Engineer: The target is ribosome-binding factor A from Mycoplasmatota: MPKISIQKKESYYHQLIAQIINENLSEKFEVSVTAVKLSNDGSHLRVYFSFLKNDKKSLEYLENAKGFIKHKLAQQSTTYKVPELHFELDTVAKEVEKIDKLIKKIHQNDKKENQ

The starting nanobody, numbered sequentially, is: QVQLQESGGGVVGPGGSLRLACAFSGRLDNLKIIAWFRQTPGEERDFVAAITISGRDTSYGDFVEGRFTITRDNAKNTVNLQMNFLKPEDTADYYCAAIFVYSPRVLSIYWGQGTQVTVSS

Modelled complex:
């Protein structure tokens, strides 16, 4: 039961953080939130990112925006406390790049070719 | 809030076949792609196959070499991976991934628990 509750909270934070980045920060870079891990006591949240380009610079940008992200999370969270955020670079980032072509097809170019 | 359940893993001899299934449910807003990855201990996850939610477009990892087919069952919210001509090198944990596309620049990836495929020589 505690594990199920942790997984549901992880999914909630995963979606909310992705939405906050999309709505407020996405003009600066291309990013995937590849995993979210909440500590067992709910006090620490590790957020793993993969970037299309400039991994080090992009992670630094998110680190500098952490306060803003935490503030937005607090405004939209159903909990009384926002966990401490830890941003990490996903070490499997290259595999995310392999789906990029399919994402581009979703955005219309391949529809025209298939006609 | 998305929920993924993999099934279909098992043990098979070389040249055999297995069919993996990934059932997805829950909150599906912005879900655009279901994919399969695999992982052996001590290695990074390898891309296996992906399909758009519409079922129209697919992509495969290079090592697949035409042996695997990914399909979508629209009626059941299930994506299947048919794996034929299996080799010992295909032995791995296979993970379903749900890929949410909020914009061309921002994605989220949710992972299932995995299902073991073992091809014994």
């Amino acid at each position: 039961m505690p594990k199920i509750s942790i997984q549901k909270k992880e999914s909630y934070y995963h979606q909310l953080i992705a939405q906050i980045i999309n709505e407020n920060l996405s003009e600066k870079f291309e990013v995937s939130v590849t995993a979210v891990k909440l500590s067992n006591d709910g006090s620490h949240l590790r957020v793993y990112f993969s970037f299309l380009k400039n991994d080090k610079k992009s992670l630094e940008y998110l680190e500098n925006a952490k306060g803003f992200i935490k503030h937005k999370l607090a405004q939209q969270s159903t909990t009384y406390k926002v966990p401490e955020l830890h941003f990490e670079l996903d070490t499997v980032a290259k595999e995310v790049e392999k789906i990029d072509k399919l994402i581009k097809k979703i955005h219309q170019n391949d529809k025209k070719e298939n006609q | 809030q998305v929920q993924l359940q993999e099934s279909g893993g098992g043990v098979v001899g070389p040249g055999g076949s297995l069919r993996l299934a990934c059932a997805f449910s829950g909150r599906l807003d912005n879900l655009k792609i279901i994919a399969w990855f695999r992982q052996t201990p001590g290695e990074e996850r390898d891309f296996v196959a992906a399909i758009t939610i519409s079922g129209r477009d697919t992509s495969y990892g290079d090592f697949v070499e035409g042996r695997f087919t990914i399909t979508r069952d629209n009626a059941k919210n299930t994506v299947n991976l048919q794996m034929n001509f299996l080799k010992p090198e295909d032995t791995a944990d296979y993970y379903c991934a749900a890929i949410f596309v909020y914009s061309p620049r921002v994605l989220s990836i949710y992972w299932g628990q995995g299902t073991q495929v073992t091809v014994s020589s």

Analyst: Every structure and binding outcome here is computed, and none is measured.

Engineer: Does I53T+I109L damage binding?

Analyst: It doesn't; predicted binding improves, making this the running best. Position 53 in CDR2 has no steady contact before or after. In CDR3, Leu109 keeps the backbone hydrogen bond to target Val33 but loses isoleucine's contacts with Thr34 and Val96. Binder Glu44 gains target Thr91. These contacts don't explain the gain, and neither mutation can take sole credit.

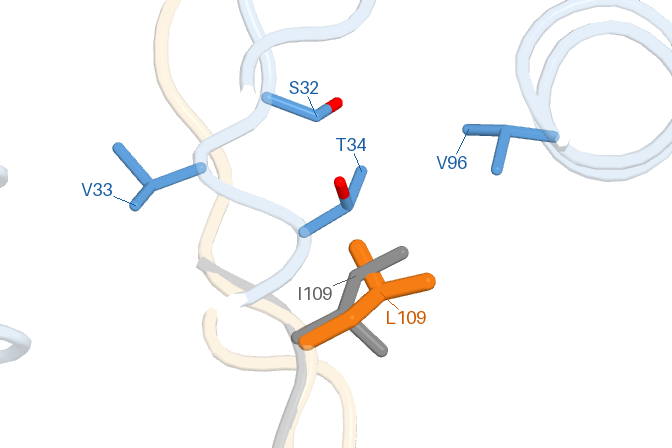
I109L near target Ser32, Val33, Thr34 and Val96, with the old side chain gray, the new one orange and target residues blue. In every panel, a dashed line is a polar contact in that particular model; only those that persist from model to model count as bonds in the text.

Engineer: Is binding worse or better with L107S?

Analyst: Better, by prediction, and it carries forward. CDR3's Leu107 lies against target Ser32 and Ile103 while its backbone pairs with the strand at Val31 and Val33. Serine keeps that pairing and hydrogen-bonds to Ser32, probably a better match for this polar neighbor. A like-charge approach between binder Asp46 and target Glu95 also disappears.

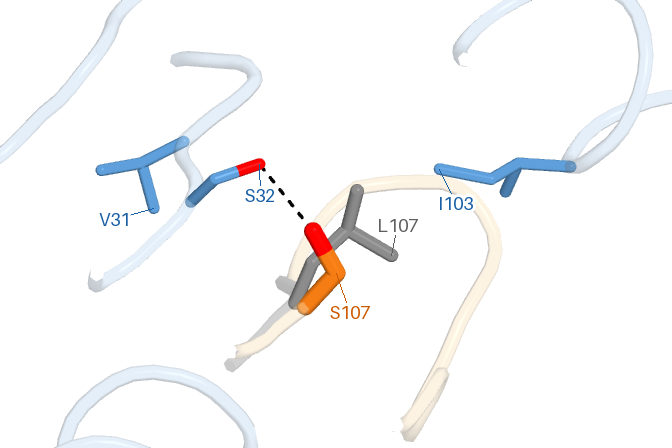
L107S with target Val31, Ser32 and Ile103.

Engineer: Is the Y102W+S108G variant a stronger binder than the running best?

Analyst: No, it is predicted to be about equivalent, so the running best stays. In CDR3, tryptophan extends tyrosine's contacts with target Ala18 and Asn22 to Gln15 and Gln19, while Gly108 only grazes the target's His14, which serine rested against. A gain and a loss may cancel.

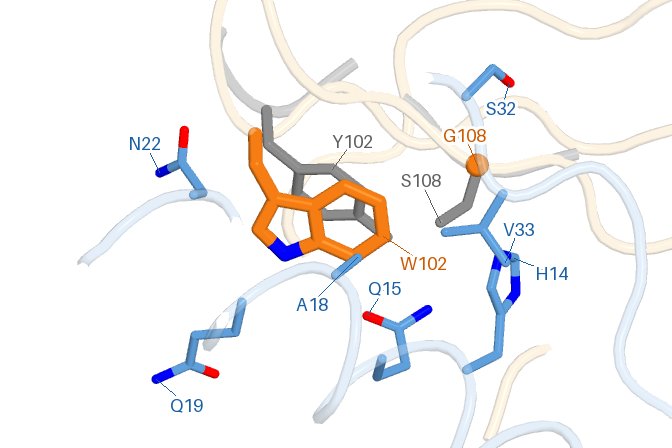
Y102W+S108G with target His14, Gln15, Ala18, Gln19 and Asn22.

Engineer: What happens to affinity with I33Y+R56F+D57G+P104K?

Analyst: Predicted affinity falls sharply, with no reliable placement of the binder, so we drop it. In the running best, CDR1's Ile33 meets target Leu102 and Ile106, CDR2's Asp57 forms a salt bridge with Lys105, and CDR3's Pro104 touches His107. Binder Arg56 just brushes target Glu113. Crowding the hydrophobic patch or removing the salt bridge could each hurt.

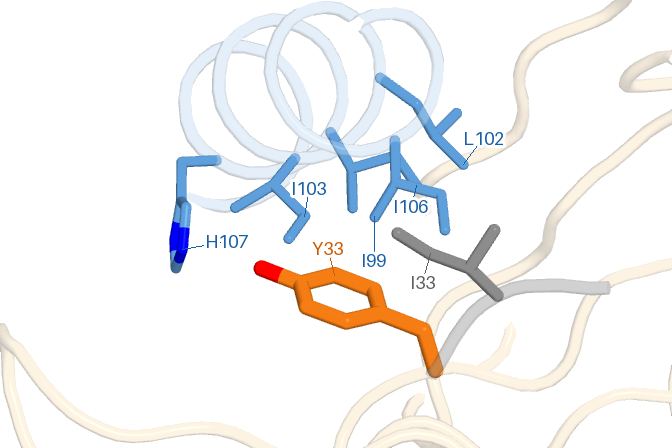
I33Y with target Leu102, Ile103 and Ile106.

Engineer: Explain what S54K+V106A does to binding.

Analyst: It impairs predicted binding and is set aside. CDR2's Ser54 hardly reaches target Glu113, whereas CDR3's Val106 nestles against Asn22, Ser26 and Val31. Alanine may underfill that spot, but the variant has no trustworthy pose, and the lysine could also be responsible.

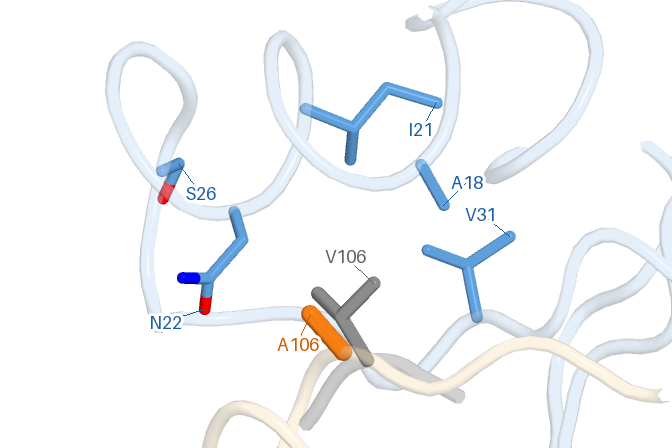
V106A with target Asn22, Ser26 and Val31.

Engineer: Does L109N damage binding?

Analyst: It doesn't; predicted binding is stable, and the running best keeps leucine. Asparagine preserves the backbone bond to target Val33 and the contact with Thr34, and adds a hydrogen bond to Ser32, while binder Ser108 loses target His14. The backbone seems to matter more here than a hydrophobic side chain.

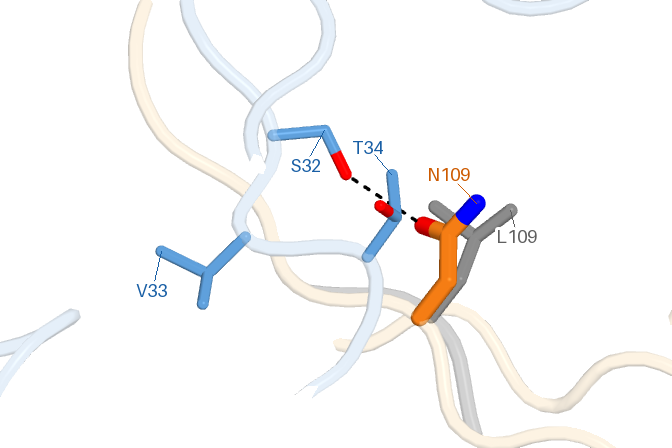
L109N with target Ser32, Val33 and Thr34.

Engineer: Is binding worse or better with T52S+S107G?

Analyst: Far worse in the prediction, which finds no dependable pose, so both are dropped. CDR2's Thr52 touches target Ile106, and serine lacks its methyl group. Gly107 cannot make the side-chain bond to target Ser32, and its flexibility may loosen the strand pairing. Either could be the cause.

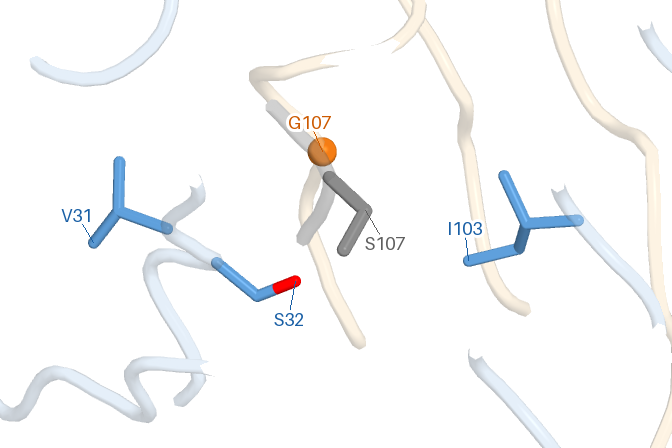
S107G with target Val31, Ser32 and Ile103.

Engineer: Is the S59F variant a stronger binder than the running best?

Analyst: Yes, it is predicted to be stronger and becomes the running best. CDR2's Ser59 touches only target Leu102, while phenylalanine also reaches Lys98 and Lys101. The ring plausibly covers the leucine and the lysines' nonpolar stems, outweighing the lost backbone bond from binder Tyr60 to target Lys98.

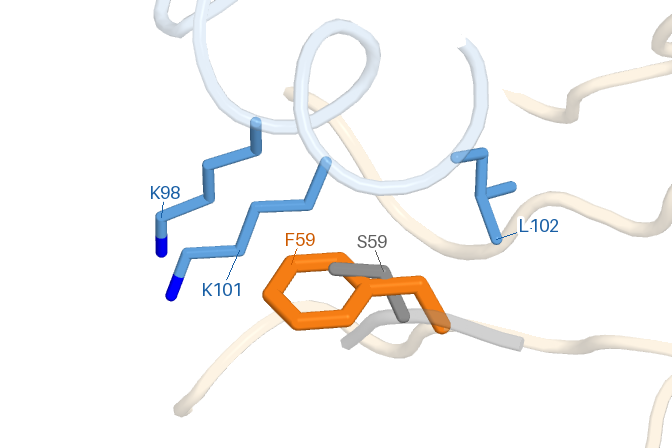
S59F with target Lys98, Lys101 and Leu102.

Engineer: What happens to affinity with I33V+A35V+S103Q+L109Q?

Analyst: Computed affinity falls steeply, no credible complex emerges, and nothing is kept. In CDR1, Val33 offers less to target Leu102 and Ile106, while Val35 adds bulk near Ile99. In CDR3, glutamines replace Ser103, which hydrogen-bonds to target Asn22, and Leu109, which contacts Thr34 and Val96. This variant alone can't assign blame.

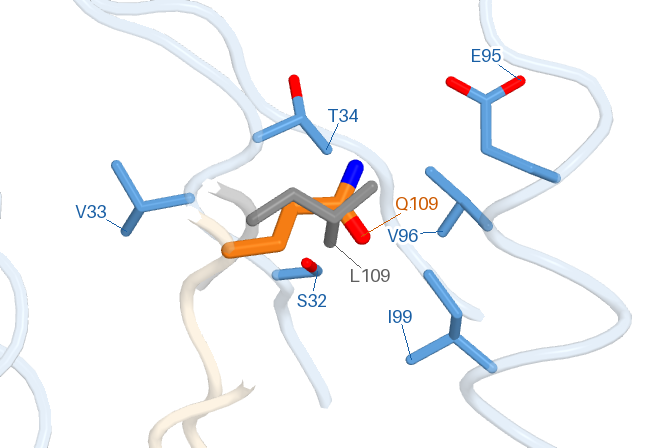
L109Q with target Val33, Thr34 and Val96.

Engineer: Explain what S103Q does by itself.

Analyst: It severely impairs predicted binding and is discarded, again without a reliable pose. Glutamine can hydrogen-bond too, but is probably too long for serine's place beside target Asn22. This mutation could suffice to explain the previous result.

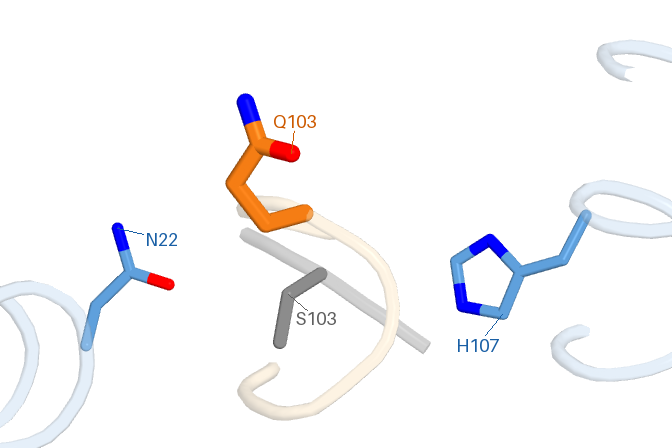
S103Q with target Asn22 and His107.

Engineer: Does T58S damage binding?

Analyst: It doesn't; modelled binding holds, and threonine stays. Either residue at this CDR2 position only skims target Leu102, so the methyl group seems to contribute little.

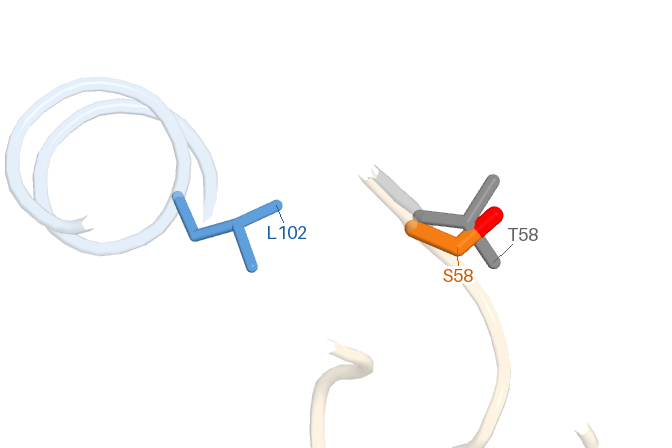
T58S with target Leu102.

Engineer: Is binding worse or better with S103Y?

Analyst: Much worse, as predicted binding goes, so it is dropped. The binder can't be placed with confidence. Tyrosine retains a hydroxyl, but on a large ring far from where serine's meets target Asn22. Together with glutamine, this suggests that space is tight.

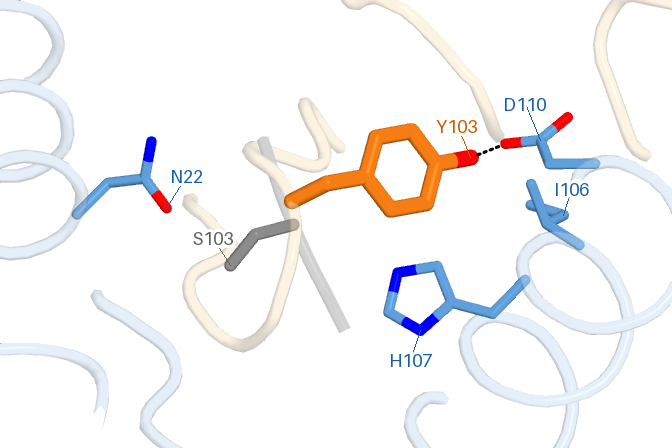
S103Y with target Asn22, Ile106, His107 and Asp110.

Engineer: Is the D29G+F59S+F100H+S103G variant a stronger binder than the running best?

Analyst: Yes, stronger by prediction, and it takes over. Binder positions 29 in CDR1 and 100 in CDR3 have no steady contacts either way. Returning to Ser59 gives up the side-chain contacts with target Lys98 and Lys101, but binder Tyr60 regains its backbone bond to Lys98. Gly103 trades serine's bond to target Asn22 for a backbone bond to His107. That fits a need for smallness at 103, though no mutation is isolated.

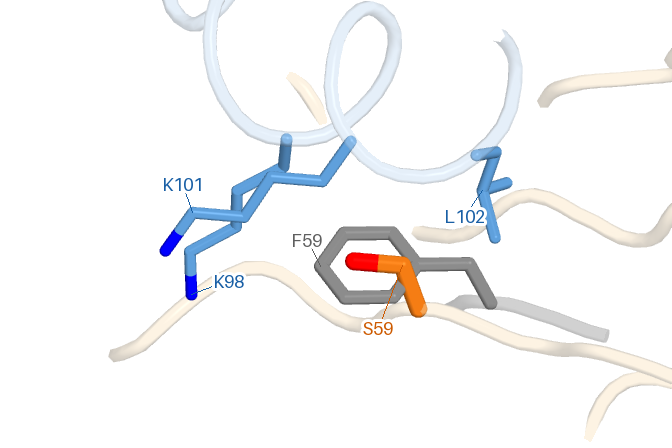
F59S with target Lys98, Lys101 and Leu102.

Engineer: What happens to affinity with P104L?

Analyst: Predicted affinity drops sharply, so proline stays. Leucine keeps proline's contact with target His107 and adds Lys104, but binder Tyr102 loses target Gln15, Ala18 and Gln19. Proline's rigid ring probably shapes CDR3 so that the tyrosine can reach that helix.

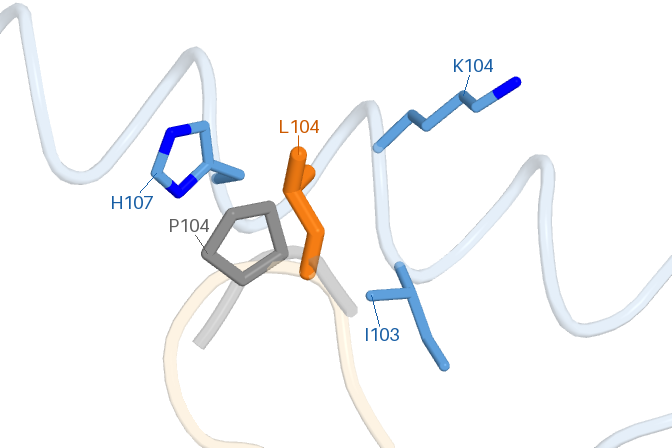
P104L with target Ile103, Lys104 and His107, the old binder laid onto the new pose.

Engineer: Explain what A50F+I51F+Y102Q+S107I does to binding.

Analyst: It greatly impairs predicted binding, leaves no convincing pose, and is dropped. CDR2's Ala50 and Ile51 only graze target Leu102, yet may lack room for rings. Gln102 removes the aromatic surface lying along target Gln15, Ala18, Gln19 and Asn22, and Ile107 lacks the hydroxyl that bonds to Ser32. Their effects can't be separated.

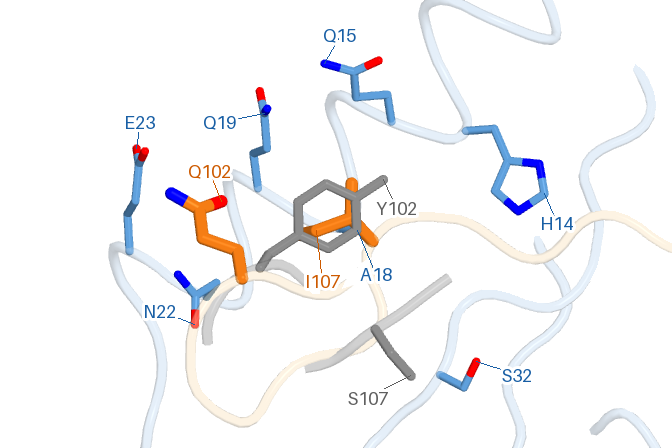
Y102Q+S107I with target Gln15, Ala18, Gln19, Asn22 and Ser32, the variant laid onto the earlier design's pose.

Engineer: Does T52W damage binding?

Analyst: It does; predicted binding suffers badly, with no reliable pose, and threonine stays. Binder Thr52 already rests against target Ile106, so the much larger tryptophan probably collides with that helix.

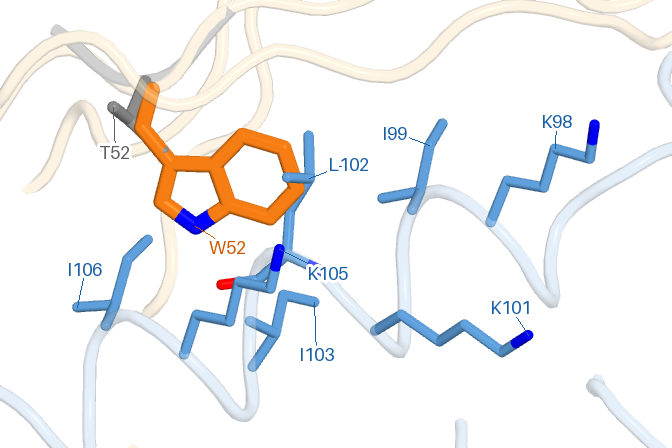
T52W with target Leu102, Lys105 and Ile106, the variant laid onto the earlier design's pose.

Engineer: Which design is best overall?

Analyst: The one carrying D29G+I53T+F100H+S103G+L107S+I109L. It is predicted to bind far better than the start, with moderate confidence in its interface. Its sequence is: QVQLQESGGGVVGPGGSLRLACAFSGRLGNLKIIAWFRQTPGEERDFVAAITTSGRDTSYGDFVEGRFTITRDNAKNTVNLQMNFLKPEDTADYYCAAIHVYGPRVSSLYWGQGTQVTVSS

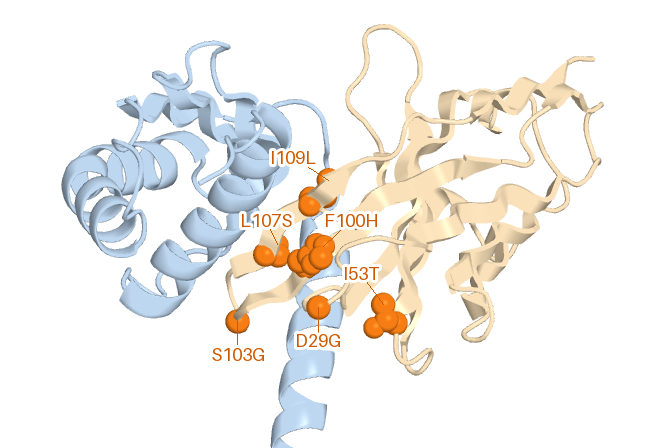
The final complex, with the target pale blue, the binder pale orange and side chains that differ from the start as orange spheres.

Engineer: What does this target want from a binder?

Analyst: The predictions favor a CDR3 whose backbone at 105, 107 and 109 pairs with target Val31 and Val33. Serine suits 107, bonding to target Ser32, while 109 accepts leucine or asparagine. They also favor a small residue at 103 and proline at 104, with an aromatic at 102 and valine at 106 near target Ala18 and Asn22, although those last two preferences rest on combined mutations.

On the other helix, the best model places binder Ile33 and Thr52 against the hydrophobic patch of target Leu102 and Ile106. Around it, binder Asp57, Asp62 and Arg56 form salt bridges with target Lys105, Lys98 and Glu113. Phenylalanine at 59 helps in the one setting where it is isolated, but the best design does without it. The predictions argue most clearly against bulk at 52 or 103 and against swapping Pro104 for leucine.